The target is a bacterial protein acetyllysine N-acetyltransferase: MTNKLDKIKSNIVKSAELISKSKKVVLMTGAGISVDSGIPTFQGTEGLWARFGKPKMNAFSEFIKNKDSWWDREINHQRSPYVMELRRAIEKAKPNDAHYAICDIQKLGKINHIITQNIDGLHIESGSKNVIEIHGNRNYLRCVDCENRYRFSSPIFEKPLPCSNCGGVIKYDSVMFGEPIPKLMLKNSKNAIKECDLLIIVGSSSTVRPAAGLSWIAKSDGAKLIEVNINDTKLSSECEIILRGSSTDILPKLYKEISSL

The starting binder is a nanobody (VHH): QVQLQESGGGLVQPGGSLRLSCAASGTDISENRMGWYRQAPGKERELVASISKKGFIIYAESVEGRFTISRDNVKNTLYLQMNSLKPEDTAMYYCRDFESGSWGQGTQVTVSS

The site combines strand residues of the target (Tyr140, Leu141 and Arg149 to Phe152) with a loop stretch from Ser153 to Ser164. At the start, the nanobody's CDR2 pairs backbone to backbone with target Arg151 and Ser153, while its framework residues Glu61 and Glu64 form salt bridges with target Arg149 and Arg151. CDR1 and CDR3 both reach target Leu161. Numbering runs sequentially along each chain and follows no antibody scheme.

All structures here are computed, and every change in binding is a model's estimate rather than a measurement. Each candidate is made from the best design so far, called the parent, and compared with it.

## Candidate 1: G55L

Binder Gly55, in CDR2, only grazes target Ser153 and Phe157. With leucine there, predicted affinity falls sharply, and the nanobody can no longer be placed reliably. Such light contacts do not explain the loss, but glycine allows backbone angles that other residues resist, and the loop may depend on them.

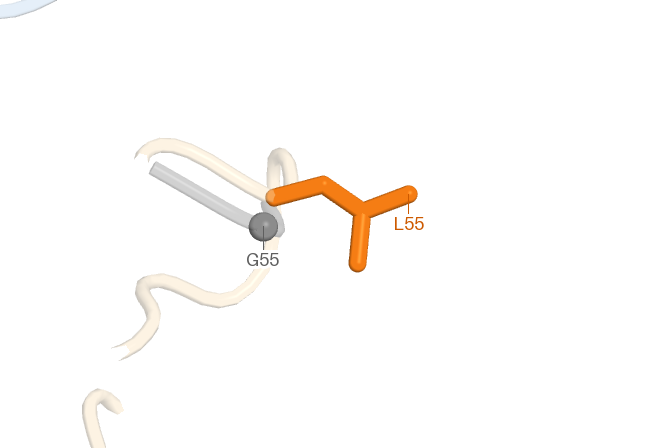
Close-up of G55L, with the old side chain gray and the new one orange; target residues, blue in close-ups, are too distant here to be drawn. Dashes in these pictures mark polar contacts in a single prediction; some don't hold up in repeat predictions, and the text doesn't count them.

## Candidate 2: S52G

This edit removes the hydroxyl of binder Ser52, which hydrogen-bonds to target Glu158. Predicted affinity rises, and S52G is carried forward. Gly52 hardly meets Glu158, but the backbones of binder Lys53, Lys54 and Phe56 now bond to it, while bonds from binder Ile57 to target Ser153 and from the Glu61 backbone to target Arg149 disappear. Removing the side chain probably lets the glutamate settle into the CDR2 loop, where backbone NH groups can surround its negative charge.

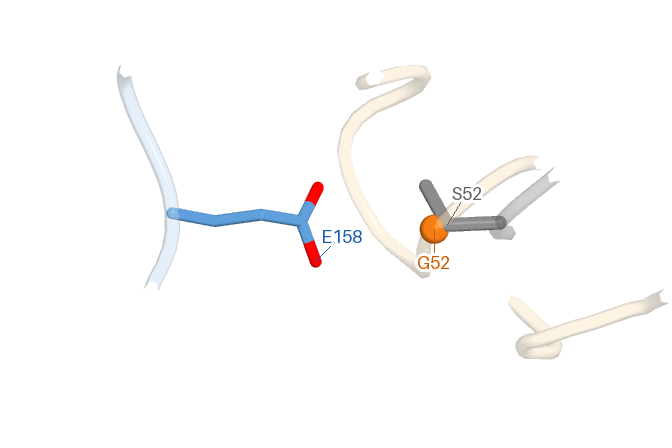
S52G beside target Glu158.

## Candidate 3: K54V

Binder Lys54 lies against target Phe157 and Glu158 and bonds to the latter through its backbone. Valine brings a steep fall in predicted affinity and leaves no dependable model of the complex. Being short and branched next to the backbone, it may both lose the packing and distort the loop.

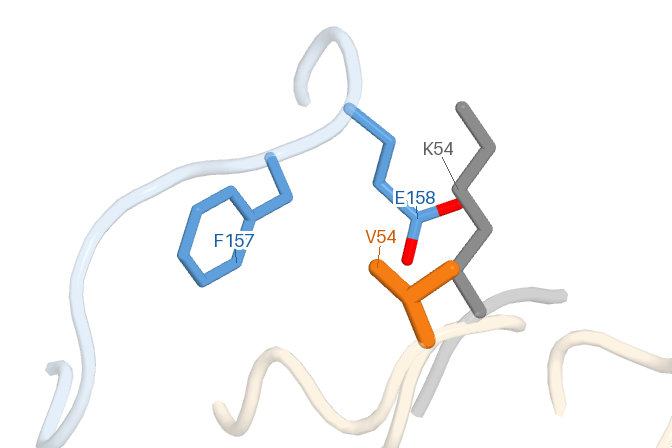
K54V with target Phe157 and Glu158.

## Candidate 4: F56V

The ring of binder Phe56 rests among target Phe152, Ile156, Phe157 and Glu158, and its backbone bonds to Glu158. When it becomes valine, predicted affinity falls far below the parent's. No convincing binding arrangement emerges. Valine is hydrophobic too, but probably too short to cover this largely nonpolar patch.

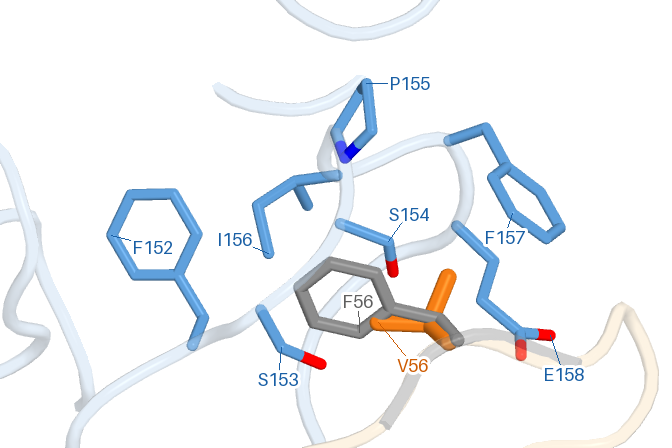
F56V against the target stretch from Phe152 to Glu158.

## Candidate 5: R33Y

In the parent, Arg33 of CDR1 leans on target Leu161 and no longer has its starting salt bridge with Glu158. Tyrosine raises predicted affinity, making this candidate the parent. Tyr33 contacts both Glu158 and Leu161 and hydrogen-bonds to the backbone of target Lys159. A rigid ring likely offers this loop a better packing surface than a flexible, charged chain.

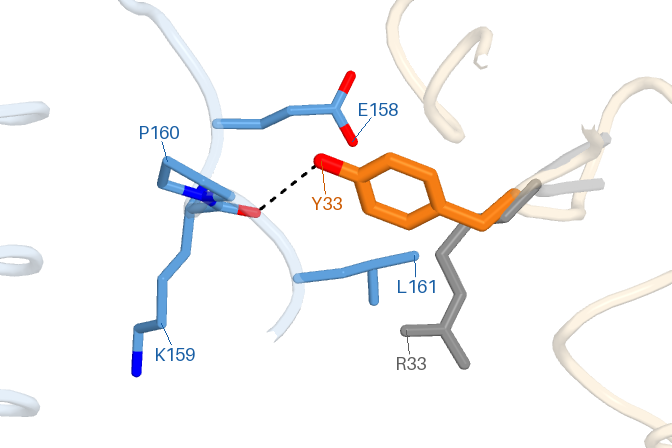
R33Y with target Glu158, Lys159, Pro160 and Leu161.

## Candidate 6: Y33E

Glutamate replaces binder Tyr33, which touches target Glu158, Leu161 and the Lys159 backbone. The fall in predicted affinity is large, and the nanobody's position becomes uncertain. Losing the ring while bringing a negative charge near Glu158 is a plausible cause.

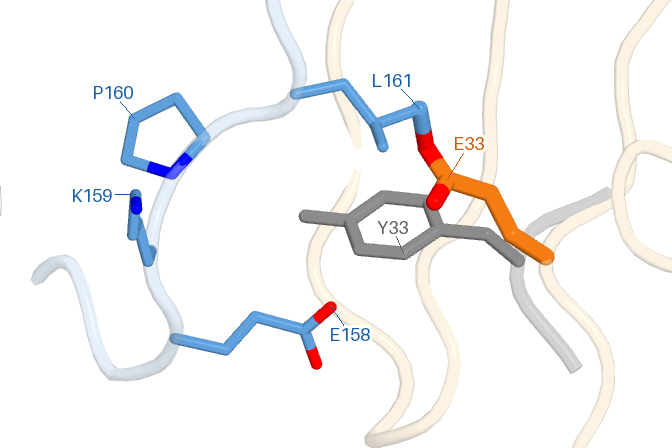
Y33E near target Glu158 to Leu161.

## Candidate 7: F56H

Binder Phe56 now reaches target Leu141 as well as Phe152, Ile156, Phe157 and Glu158. Predicted affinity drops heavily with histidine, and the model finds no trustworthy fit. An aromatic ring alone seems insufficient here, perhaps because histidine is too polar for these neighbours.

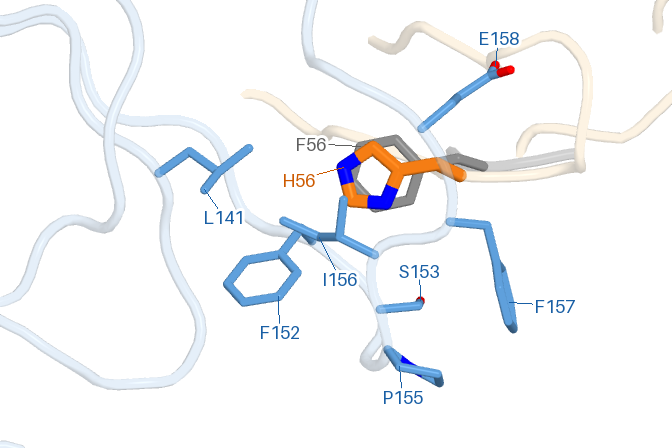
F56H among target residues including Leu141, Phe152, Ile156 and Phe157.

## Candidate 8: Y33N

Binder Tyr33, spanning target Glu158 and Leu161 and bonded to Lys159, becomes a small, neutral asparagine. Predicted affinity falls a long way. Asn33 keeps only the Leu161 contact, which suggests that a short polar side chain serves poorly here even without a negative charge.

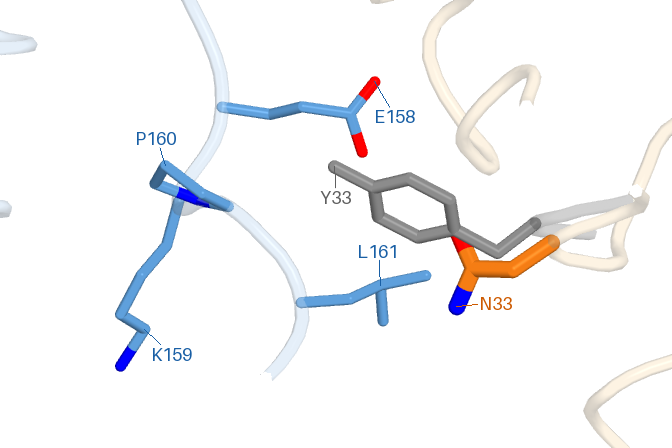
Y33N alongside target Glu158 to Leu161.

## Candidate 9: Y33F

Phenylalanine keeps the ring of binder Tyr33 but lacks the hydroxyl that bonds to target Lys159. Predicted affinity is essentially unchanged, and the parent keeps tyrosine. Phe33 contacts only Leu161, and binder Phe56 loses touch with target Leu141. The ring therefore appears to matter more than the hydrogen bond.

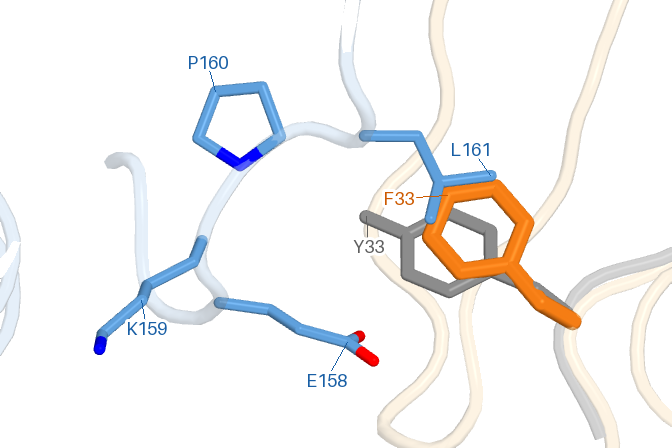
Y33F with target Glu158, Lys159, Pro160 and Leu161.

## Candidate 10: Y33M+G52H+G55L+F56M

All four binder positions border target Glu158: Tyr33 and Phe56 press against it, Gly52 brushes it, and the Gly55 backbone bonds to it. Together, the edits send predicted affinity steeply down, with no reliable complex to inspect. G55L was damaging alone in an earlier parent and may be again, but the four effects cannot be separated.

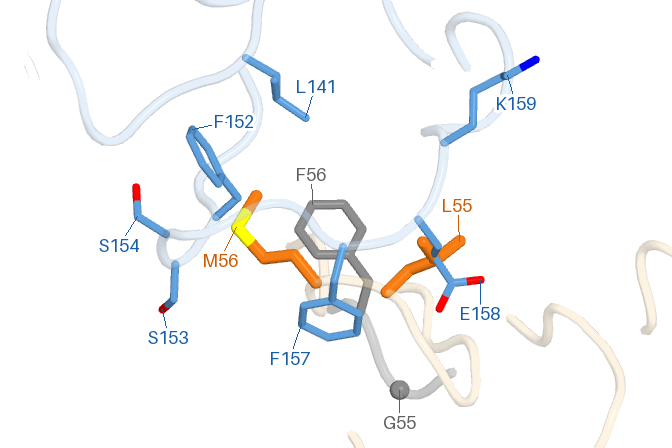
F56M and G55L laid onto the parent's pose, with target residues including Phe152, Ser153, Phe157 and Glu158.

## Candidate 11: Y33F+G52H+F56Q+I57V

Binder Tyr33 and Phe56 supply packing around target Leu161 and Ile156, whereas Gly52 only skims Glu158, and Ile57 skims Arg151 to Ser153. Predicted affinity falls greatly. Yet Gln56 hydrogen-bonds to target Ser153, Pro155 and Phe157, and Val57 pairs with the Ser153 backbone. Phe33 keeps Leu161, and His52 makes only glancing contacts. The added bonds may fail to repay a polar residue at 56 or crowding at 52.

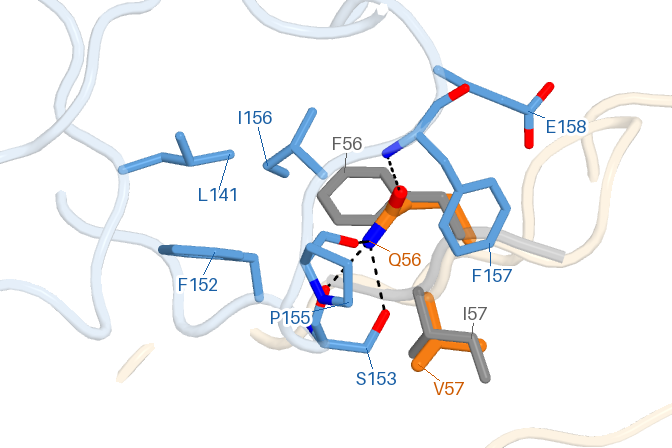
F56Q and I57V with target residues including Ser153, Pro155, Phe157 and Glu158.

## Candidate 12: K53R

Binder Lys53 holds target Glu158 through a backbone hydrogen bond, and arginine preserves its positive charge. A large fall in predicted affinity follows. Arg53 makes the same bond, so the contacts leave this result unexplained.

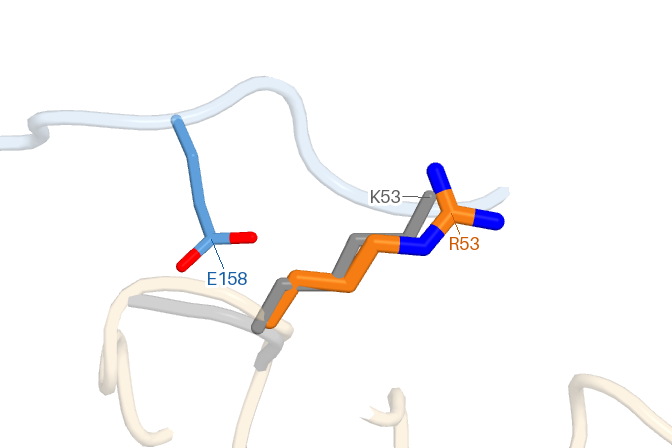
K53R beside target Glu158.

## Candidate 13: K53P

Proline at binder position 53 removes the backbone NH available to Lys53 for bonding to target Glu158. Predicted affinity rises, and K53P joins the parent. Pro53 gives up the bond and sits against Glu158 instead. Its ring restricts the backbone, which may hold CDR2 in a shape suited to the glutamate.

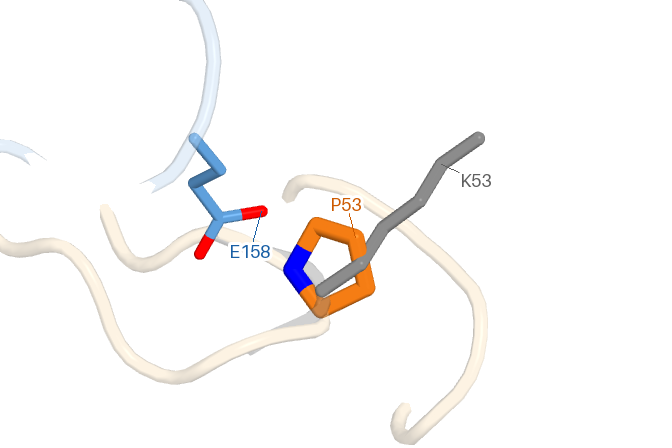
K53P beside target Glu158.

## Candidate 14: E31K+F56L+I58L+F98Y

Binder Glu31 has no steady contact, Phe56 covers the patch around target Ile156, Ile58 meets target Tyr150, and Phe98 in CDR3 meets target Leu161. The combination lifts predicted affinity, and all four edits are kept.

Leu56 retains Ile156 and Glu158 and adds target Pro160, but leaves Leu141, Phe152 and Phe157. Leu58 picks up Phe152 alongside Tyr150, Tyr98 stays on Leu161, and Lys31 has no steady partner. Binder Ile57 regains its bonds to target Ser153, while Lys54 loses Phe157. The two leucines may share the nonpolar surface in a way that eases backbone pairing, though no single edit can be credited.

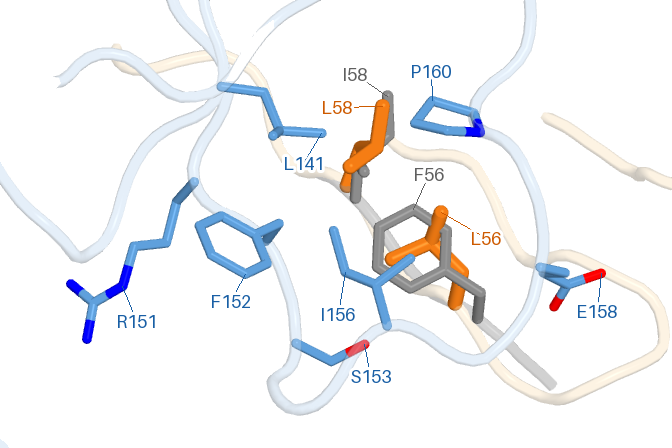
F56L and I58L with target residues including Phe152, Ile156, Glu158 and Pro160.

## Candidate 15: Y33I

Isoleucine offers a nonaromatic hydrophobic substitute for binder Tyr33, which still engages target Glu158, Lys159 and Leu161. Predicted affinity plunges. Ile33 touches only Leu161, and although binder Lys54 regains target Phe157, Leu56 loses Pro160 and Ile57 loses its Ser153 bonds. Position 33 seems to need the shape and reach of a ring as well as hydrophobicity.

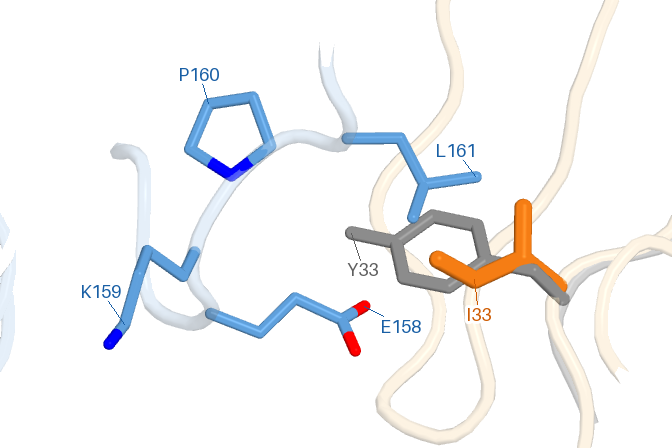
Y33I near target Glu158 to Leu161.

## Candidate 16: G55S+L56T+I57L+Y59W

The backbones of binder Gly55, Ile57 and Tyr59 bond along target Arg151, Ser153 and Glu158, while Leu56 rests on Ile156, Glu158 and Pro160. With these edits, predicted affinity falls. Leu57 and Trp59 add packing and Thr56 adds hydrogen bonds, but Ser55 loses its bonds and Thr56 misses Pro160. Binder Leu58, Glu61 and Glu64 also shed some packing. Giving up the glycine and a nonpolar residue at 56 may outweigh the gains.

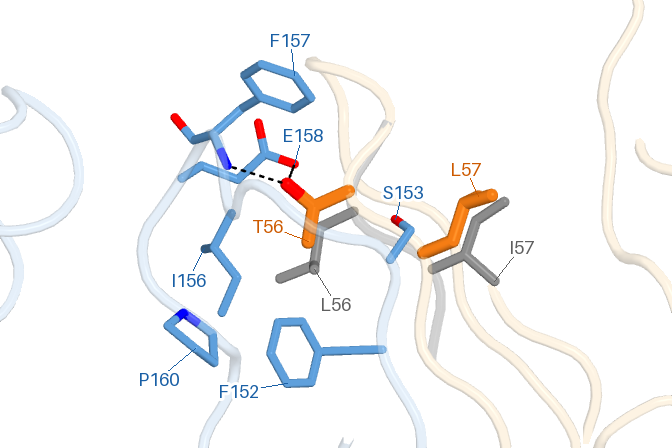
L56T and I57L with target residues including Ser153, Ile156, Glu158 and Pro160.

## Candidate 17: G52R

Binder Gly52 lies just within reach of target Glu158, and arginine introduces a charge opposite to the glutamate's. Predicted affinity falls drastically, and no credible docking remains. The long side chain probably fills the space that Glu158 needs to approach the CDR2 backbone.

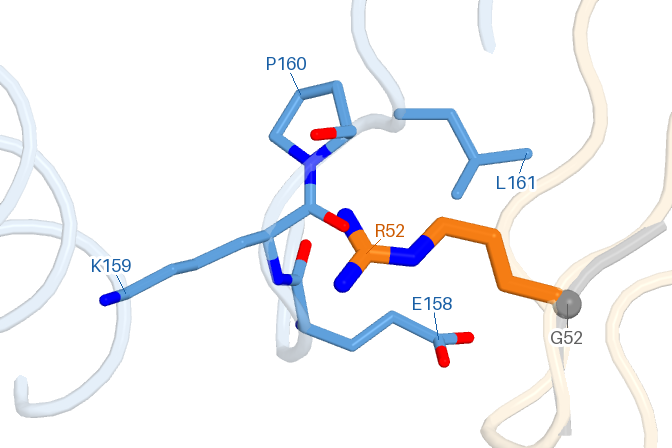
G52R laid onto the parent's pose, with target Glu158 to Leu161.

## The resulting design

Candidate 14 is the best overall. It carries E31K+R33Y+S52G+K53P+F56L+I58L+F98Y, its interface is confidently modelled, and its predicted affinity is far above that of the start.

Its sequence is: QVQLQESGGGLVQPGGSLRLSCAASGTDISKNYMGWYRQAPGKERELVASIGPKGLILYAESVEGRFTISRDNVKNTLYLQMNSLKPEDTAMYYCRDYESGSWGQGTQVTVSS

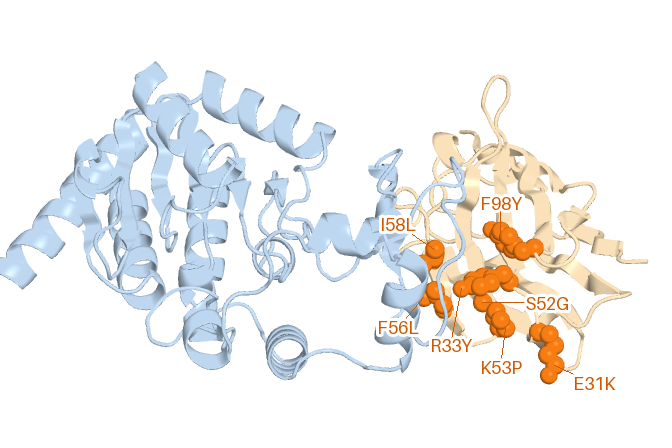
The whole final complex, with the target pale blue, the binder pale orange and side chains that differ from the start as orange spheres.

## What this target wants

The predictions favor a CDR2 loop that cradles target Glu158 with its backbone. In the binder, that means glycine at 52 and 55, proline at 53 and lysine retained at 54. Position 33 does best with tyrosine or phenylalanine against target Leu161. Position 56 suits a nonpolar side chain with enough reach, either phenylalanine or, in the company of Leu58 and the other edits made with it, leucine.

The interface also includes backbone pairing by binder Ile57 and Tyr59, packing by Leu47 and Tyr98, and salt bridges from Glu61 and Glu64, although none of these is tested alone. The predictions disfavor bulk at 52 or 55, arginine at 53, valine at 54, nonaromatic residues at 33, and short or polar residues at 56, even in candidates that gain hydrogen bonds.